Q: A glutamate on a helix of 7,8-dihydroneopterin aldolase sits in the middle of the site this nanobody is modelled against. How does the starting design meet it?

The target sequence is: MRARRGADGGPGYRGAVTVTVELYGLEVAGAHGVEEEERRRPQPFLYDLWLEVPDAATSDRLEATVDYRDVVSCVQEVSAGRQFQLLEAMAAAVADALVDGFELEAARVRVRKPSVRLEASVEWTAATVERRRP

The starting nanobody is: EVQLQASGGGFVQPGGSLRLSCAASGATRNIPLLGWFRQAPGKEREFVSAIGSRFVNDHYYADSVKGRFTISRDNSKNTVYLQMNSLRAEDTATYYCAWLRLIADLDEADYWGQGTQVTVSS

Predicted complex (target, then binder):
Amino acid sequence: MRARRGADGGPGYRGAVTVTVELYGLEVAGAHGVEEEERRRPQPFLYDLWLEVPDAATSDRLEATVDYRDVVSCVQEVSAGRQFQLLEAMAAAVADALVDGFELEAARVRVRKPSVRLEASVEWTAATVERRRP
Amino acid sequence: EVQLQASGGGFVQPGGSLRLSCAASGATRNIPLLGWFRQAPGKEREFVSAIGSRFVNDHYYADSVKGRFTISRDNSKNTVYLQMNSLRAEDTATYYCAWLRLIADLDEADYWGQGTQVTVSS
């Protein structure tokens, strides 16, 4: 029996996939933190991104997917223009900017803070937020 | 290399309006903020306004210009505008277009380009 056919069973149906474009360890200095002393000077933060793009992105064309260089620019703009206190707020702002600025189905953003000071030895703390296109 | 071209200055009476333009060219991809500073004779340079360069529409204003000045951006022209309304004598200054790495650190503005003179006088 033939598989369920779309209108014509054309190439678009056979190529329908969900693609996640990933970027790990994007380092952006920013004046963020709960304490005012932390916000006085920039600290390094690491961003990990998972960007769900439309399935047309498998066409091997730049205009059908996101440009990593523009993604980096967008993250840099969010970080440069605000002083966040919480990692959750940073991750949410970046996710919103990416969904608003690019043709994405979703953006998942993790912000890691490697310069955390706690009573125990901790390599970094992080917050992860996902935004989907409405 | 980034190039910034400021224009639109002139002479205007108090209460008048001017629109400044800042055209950015060159290696602009990693410039997060664009904005305006001004310097009057005998005074220190001061921040006026800034906006996200391409993707973020956050707007920033010095207290002295809030409600009178509006910053905007046209991505198709790589140009930032400063609409200056209700101009006062104390707005007289050379206005410089600049880029910023951090809104929290205004002393780290880079590449000022040539300024454009704004003169508010009766």

A: All structures and binding effects here come from computation, not measurement. With each chain numbered sequentially, not by an antibody scheme, that glutamate is target E77. It takes hydrogen bonds from the backbone of binder S53, R54, F55 and V56 in CDR2. Binder R29 and R54 form salt bridges with target D70, while CDR1 and CDR3 meet over target A80 and G81.

Q: The first candidate changes the binder's L to M at position 34, V to T at 56, L to G at 102 and D to R at 105. What happens?

A: Predicted binding is much weaker, and no reliable pose emerges. Binder V56 originally rests against target E77 and V78, and binder L102 against target P42 and A80; the other two lack steady contacts. Glycine may remove packing and loosen CDR3, but its effect is not isolated.

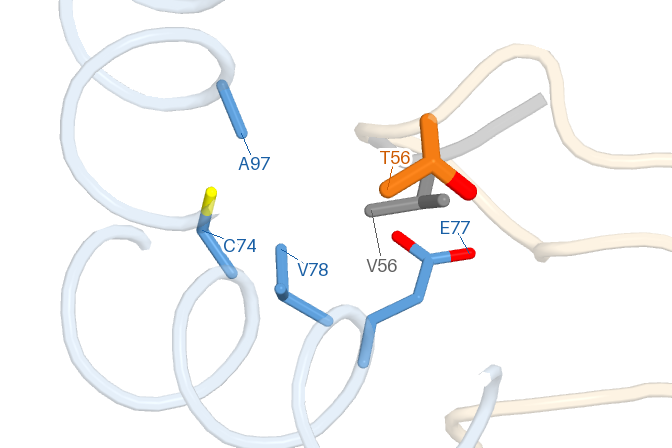
V to T at binder position 56 is shown near target E77 and V78, with the old side chain gray, the new one orange and target residues blue. In every panel, a dashed line is a polar contact in that particular model; the text follows the consensus of the predictions, so the two can differ.

Q: What about R to K at position 29, V to N at 56, D to L at 58 and I to L at 103?

A: Together they are expected to hurt. Binder K29 loses the salt bridge to target D70, and N56 loses its hold on target E77 and V78, which binder L58 now touches. L103 keeps the backbone hydrogen bond to target A80, but the binder's framework Y60 loses its bond to target G81. The losses seem to outweigh the new packing.

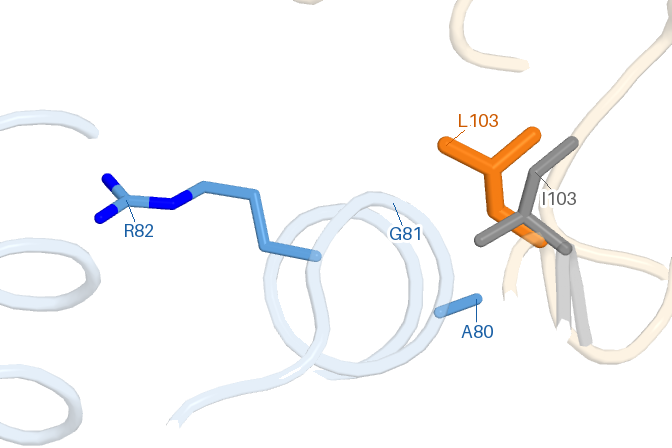
I to L at binder position 103 is shown beside target A80, G81 and R82.

Q: And F to Y at position 55, D to T at 58, L to S at 102 and I to A at 103?

A: This is predicted to be neutral, so the start remains the best design so far. Binder Y55 keeps most of the ring's contacts, including target C74 and F102, although binder R54 loses its salt bridge. A103 still bonds to target A80 through the backbone, which suggests that a large side chain is unnecessary there.

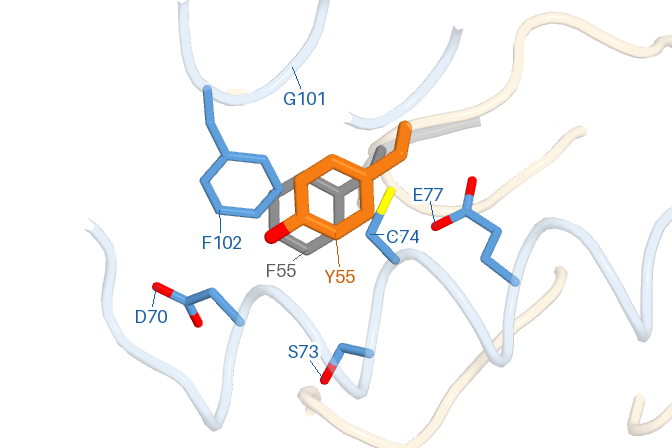
F to Y at binder position 55 is shown among target S73, C74, E77 and F102.

Q: How about R to Y at position 29, L to F at 33, S to R at 53 and F to L at 55?

A: The set is predicted to destabilize the complex greatly, leaving the binder's placement uncertain. It removes a positive partner for target D70 and the ring that lies against target C74 and F102. Either loss could matter, as could added bulk at binder positions 33 and 53.

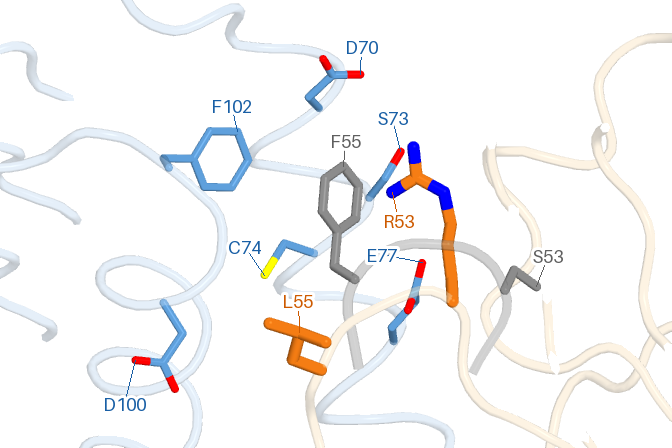
F to L at binder position 55 and S to R at 53 are overlaid on the earlier pose, near target C74, E77 and F102.

Q: What does L to V at position 33 do alone?

A: It is predicted to be strongly deleterious, with no dependable pose. Binder L33, in CDR1, covers target A80 and G81. Valine is shorter and branches nearer the backbone, so it may fail to reach them or may distort the loop.

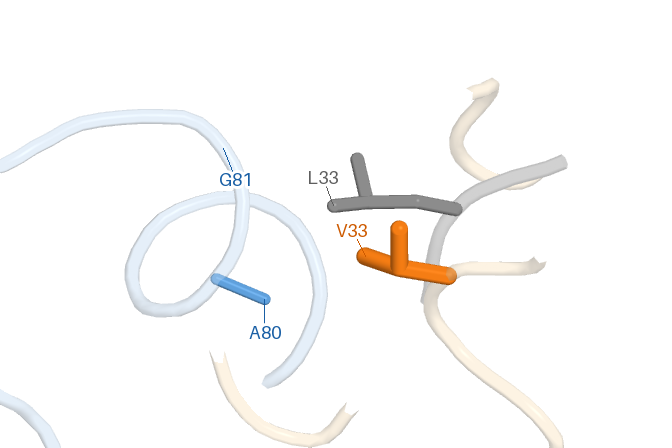
L to V at binder position 33 is shown with target A80 and G81.

Q: What follows from P to I at position 32, D to Q at 58, I to E at 103 and A to E at 104?

A: Predicted binding is far weaker, and the pose is unresolved. Binder P32 normally sits against target E77 and A80, I103 against target G81, and A104 against target Q83. Losing proline's rigidity or placing charges at these close contacts could be responsible.

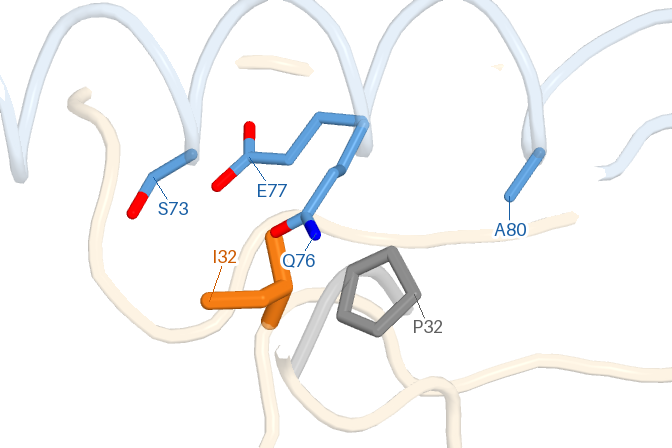
P to I at binder position 32 is shown near target Q76, E77 and A80.

Q: And L to F at position 33 by itself?

A: That is expected to hurt. Binder F33 still touches target A80 and G81, but binder Y60 loses its packing against G81. The larger ring may crowd this shared patch.

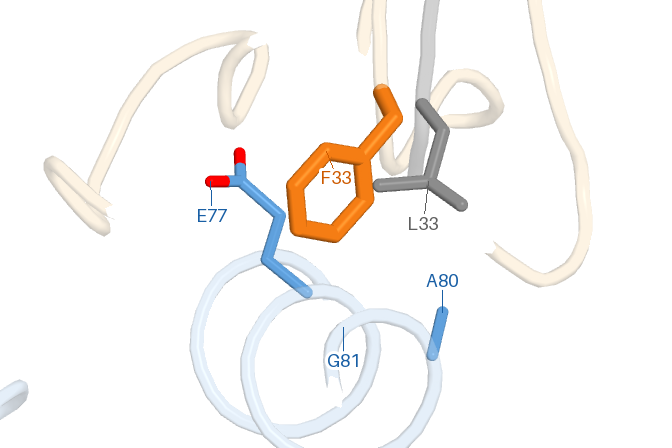
L to F at binder position 33 is shown beside target E77, A80 and G81.

Q: What about R to D at position 29, R to N at 54, F to K at 55 and D to W at 58?

A: These are predicted to be highly deleterious, and no convincing complex forms. Both binder arginines that pair with target D70 disappear, and D29 could repel it. Lysine also puts a charge where the binder's aromatic ring normally lies.

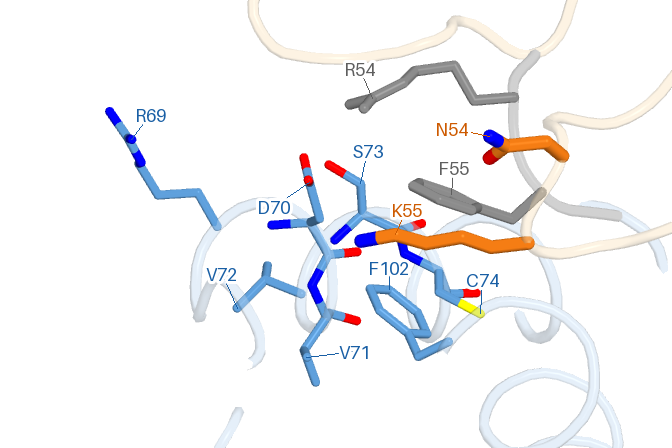
F to K at binder position 55 and R to N at 54 are overlaid on the earlier pose, near target D70, C74 and F102.

Q: How does a candidate fare with R to P at position 54, L to R at 102 and I to F at 103?

A: It is expected to hurt badly, with no trustworthy pose. Proline has neither the charge that binder R54 offers target D70 nor a backbone NH to donate to target E77. That is a plausible cause, though the CDR3 substitutions may contribute.

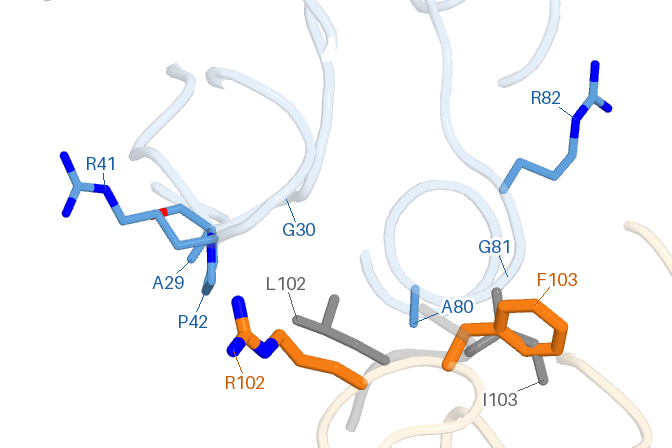
I to F at binder position 103 and L to R at 102 are overlaid on the earlier pose, near target P42, A80 and G81.

Q: And R to M at position 29, F to R at 55 and I to L at 103?

A: Much weaker binding is predicted, and the binder has no clear placement. Methionine cannot form a salt bridge with target D70, and arginine probably suits the nonpolar surface of target C74 and F102 poorly.

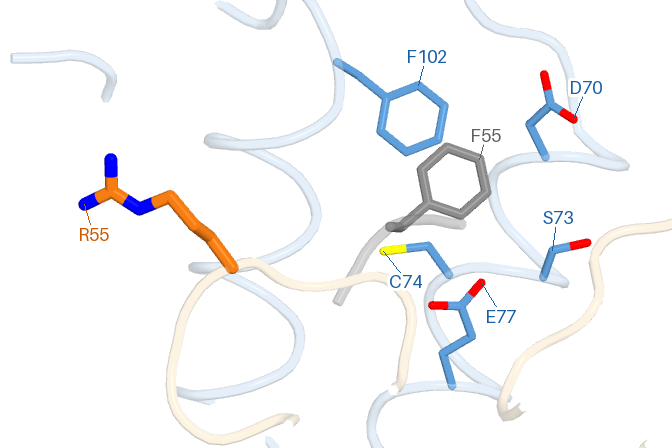
F to R at binder position 55 is overlaid on the earlier pose, near target D70, C74 and F102.

Q: What comes of P to K at position 32, F to H at 55 and L to D at 102?

A: They are predicted to destabilize the complex severely. Three nonpolar binder residues that touch the target become polar or charged. Lost hydrophobic packing is a reasonable guess, but there is no reliable pose to check it against.

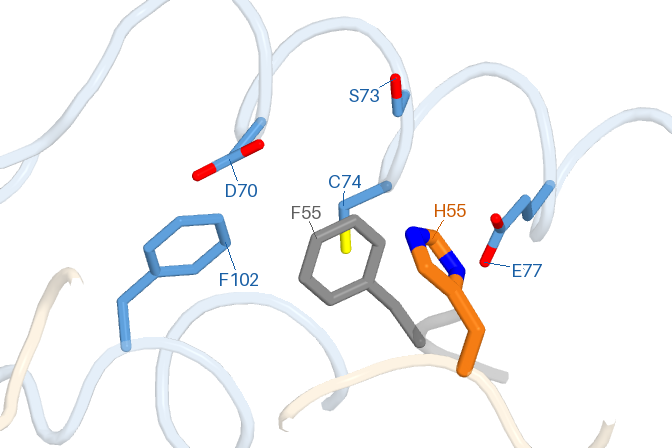
F to H at binder position 55 is shown among target C74, E77 and F102.

Q: What about just S to D at position 53?

A: It is predicted to be very deleterious, leaving no settled pose. The backbone of binder S53 bonds to target E77, so aspartate would probably bring two negative charges close together.

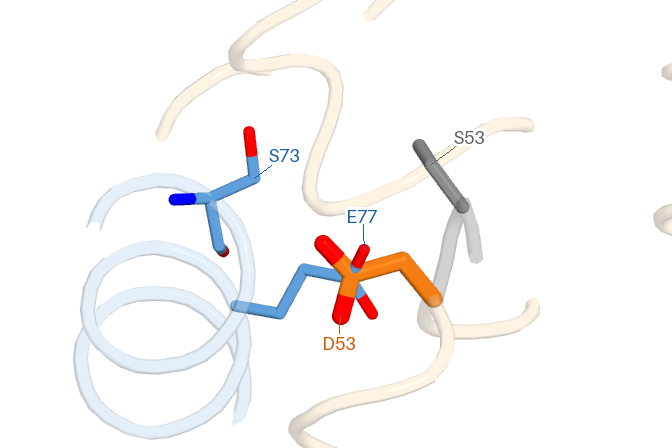
S to D at binder position 53 is overlaid on the earlier pose, near target S73 and E77.

Q: And just L to T at position 33?

A: Predicted binding is far weaker, with the pose again uncertain. Threonine shares valine's short, branched shape and adds polarity. Of these side chains, leucine appears to have the reach that target A80 and G81 need.

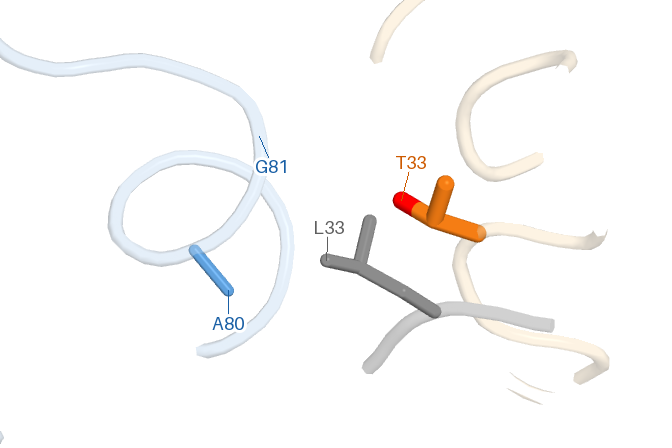
L to T at binder position 33 is shown with target A80 and G81.

Q: How about L to I at position 33, R to F at 54, F to D at 55 and I to F at 103?

A: The combination is expected to hurt greatly, so the start is still the best design so far. No credible pose shows the new contacts. Binder position 54 can no longer pair its charge with target D70, and D55 would put an acid between target D70 and E77, which could repel it.

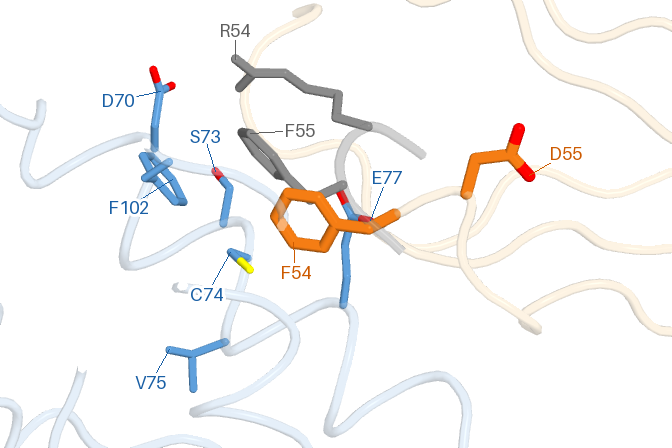
F to D at binder position 55 and R to F at 54 are overlaid on the earlier pose, near target D70, C74 and E77.

Q: What happens with F to W at position 55, V to T at 56 and L to H at 102?

A: Predicted binding is stronger, and this becomes the best design so far. Binder W55 keeps the ring's contacts, reaches target G101 and hydrogen bonds to target S73. T56 preserves valine's packing while its hydroxyl adds a bond to target E77. Binder H102 bonds to the backbone of target A31, S79 and A80, and binder N30 gains a bond to target Q76. Adding hydrogen bonds while keeping the packing probably explains the gain, though no single substitution can take the credit.

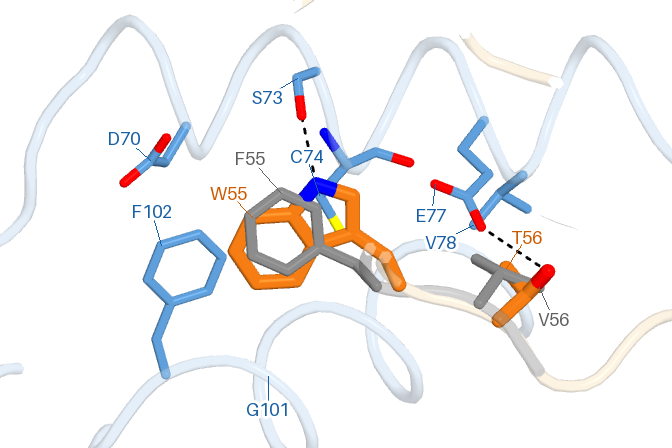
F to W at binder position 55 and V to T at 56 are shown with target S73, E77, V78, G101 and F102.

Q: On that background, what does D to Y at position 58 do?

A: It is predicted to be beneficial and is carried forward. In the preceding design, binder D58 forms a salt bridge with target R82. Tyrosine gives that up and lies across target V78, G81 and R82. Broad packing seems worth more here than a charge pair, perhaps because water competes for the charges.

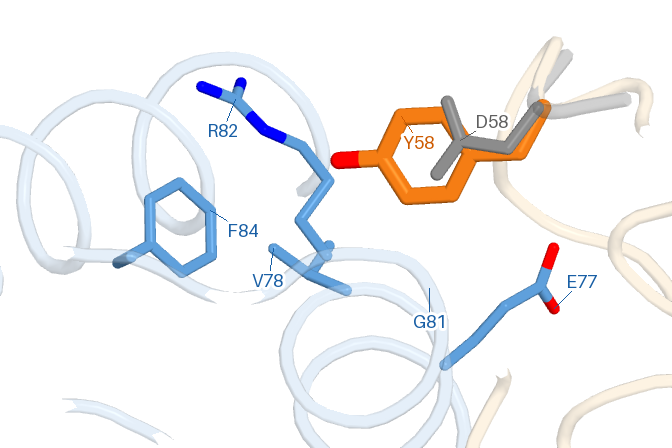
D to Y at binder position 58 is shown beside target V78, G81 and R82.

Q: What about adding S to H at position 53, R to S at 101, H to S at 102 and I to A at 103?

A: These are expected to help, and all four enter the best design so far. Binder H53 and A103 keep their backbone bonds to target E77 and A80, respectively, and binder position 101 still only grazes A80. Yet S102 gives up histidine's hydrogen bonds, and binder L33 loses its packing against target A80 and G81. The contacts do not explain the gain.

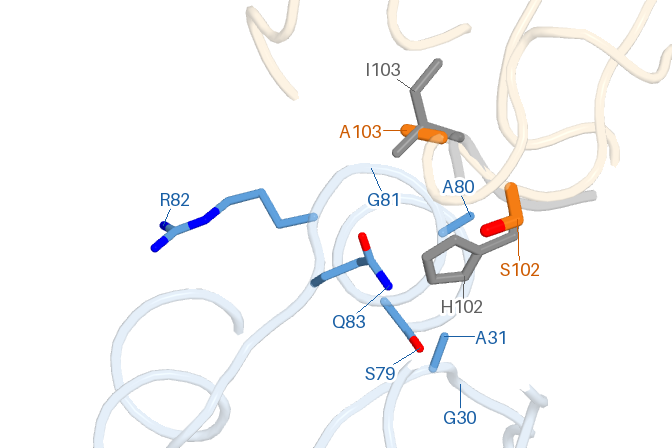
H to S at binder position 102 and I to A at 103 are shown near target S79, A80, G81 and R82.

Q: And P to V at position 32, T to G at 56 and S to L at 102?

A: They are predicted to destabilize the complex sharply, leave no reliable pose and are not kept. Glycine removes the binder side chain that meets target E77 and V78, and losing proline may loosen CDR1. Leucine at binder position 102 is accommodated in the starting design, so the other two substitutions seem likelier causes.

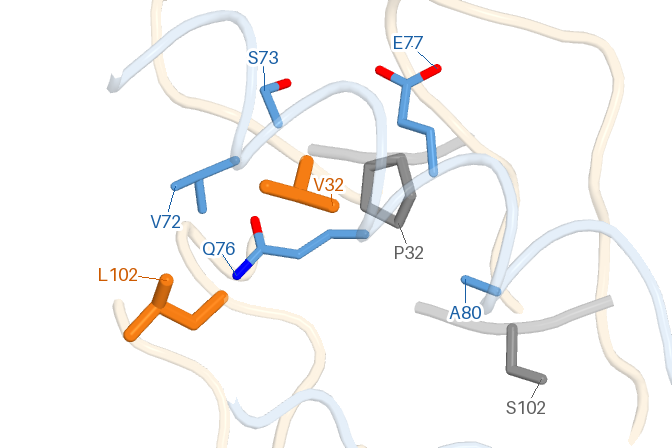
P to V at binder position 32 and S to L at 102 are shown with target Q76, E77 and A80.

Q: Which design is best overall?

A: It carries H53, W55, T56, Y58, S101, S102 and A103, and its predicted binding is far stronger than the start's, with a confidently modelled interface.

Its sequence is: EVQLQASGGGFVQPGGSLRLSCAASGATRNIPLLGWFRQAPGKEREFVSAIGHRWTNYHYYADSVKGRFTISRDNSKNTVYLQMNSLRAEDTATYYCAWLSSAADLDEADYWGQGTQVTVSS

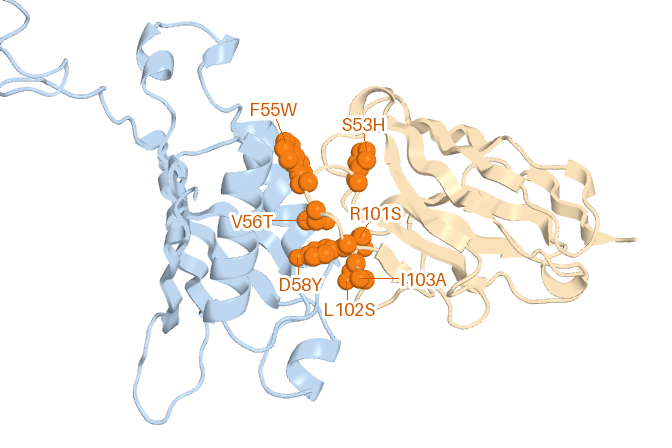
The whole final complex is shown with the target pale blue, the binder pale orange and side chains that differ from the start as orange spheres.

Q: What does this target want from a binder?

A: The predictions favor a CDR2 backbone that cradles target E77 from binder positions 53 to 56, with threonine at 56 adding a hydrogen bond. They favor a large aromatic at 55 against target C74 and F102, and tyrosine at 58 across target V78, G81 and R82. The best design also keeps arginines at 29 and 54 for target D70, proline at 32, Y60 against target G81, and a backbone bond from position 103 to target A80, for which alanine suffices.

They disfavor aspartate at binder position 53 and replacing L33 with valine, threonine or phenylalanine. Charges at 55 and loss of either arginine also look best avoided, although that evidence comes only from combined substitutions.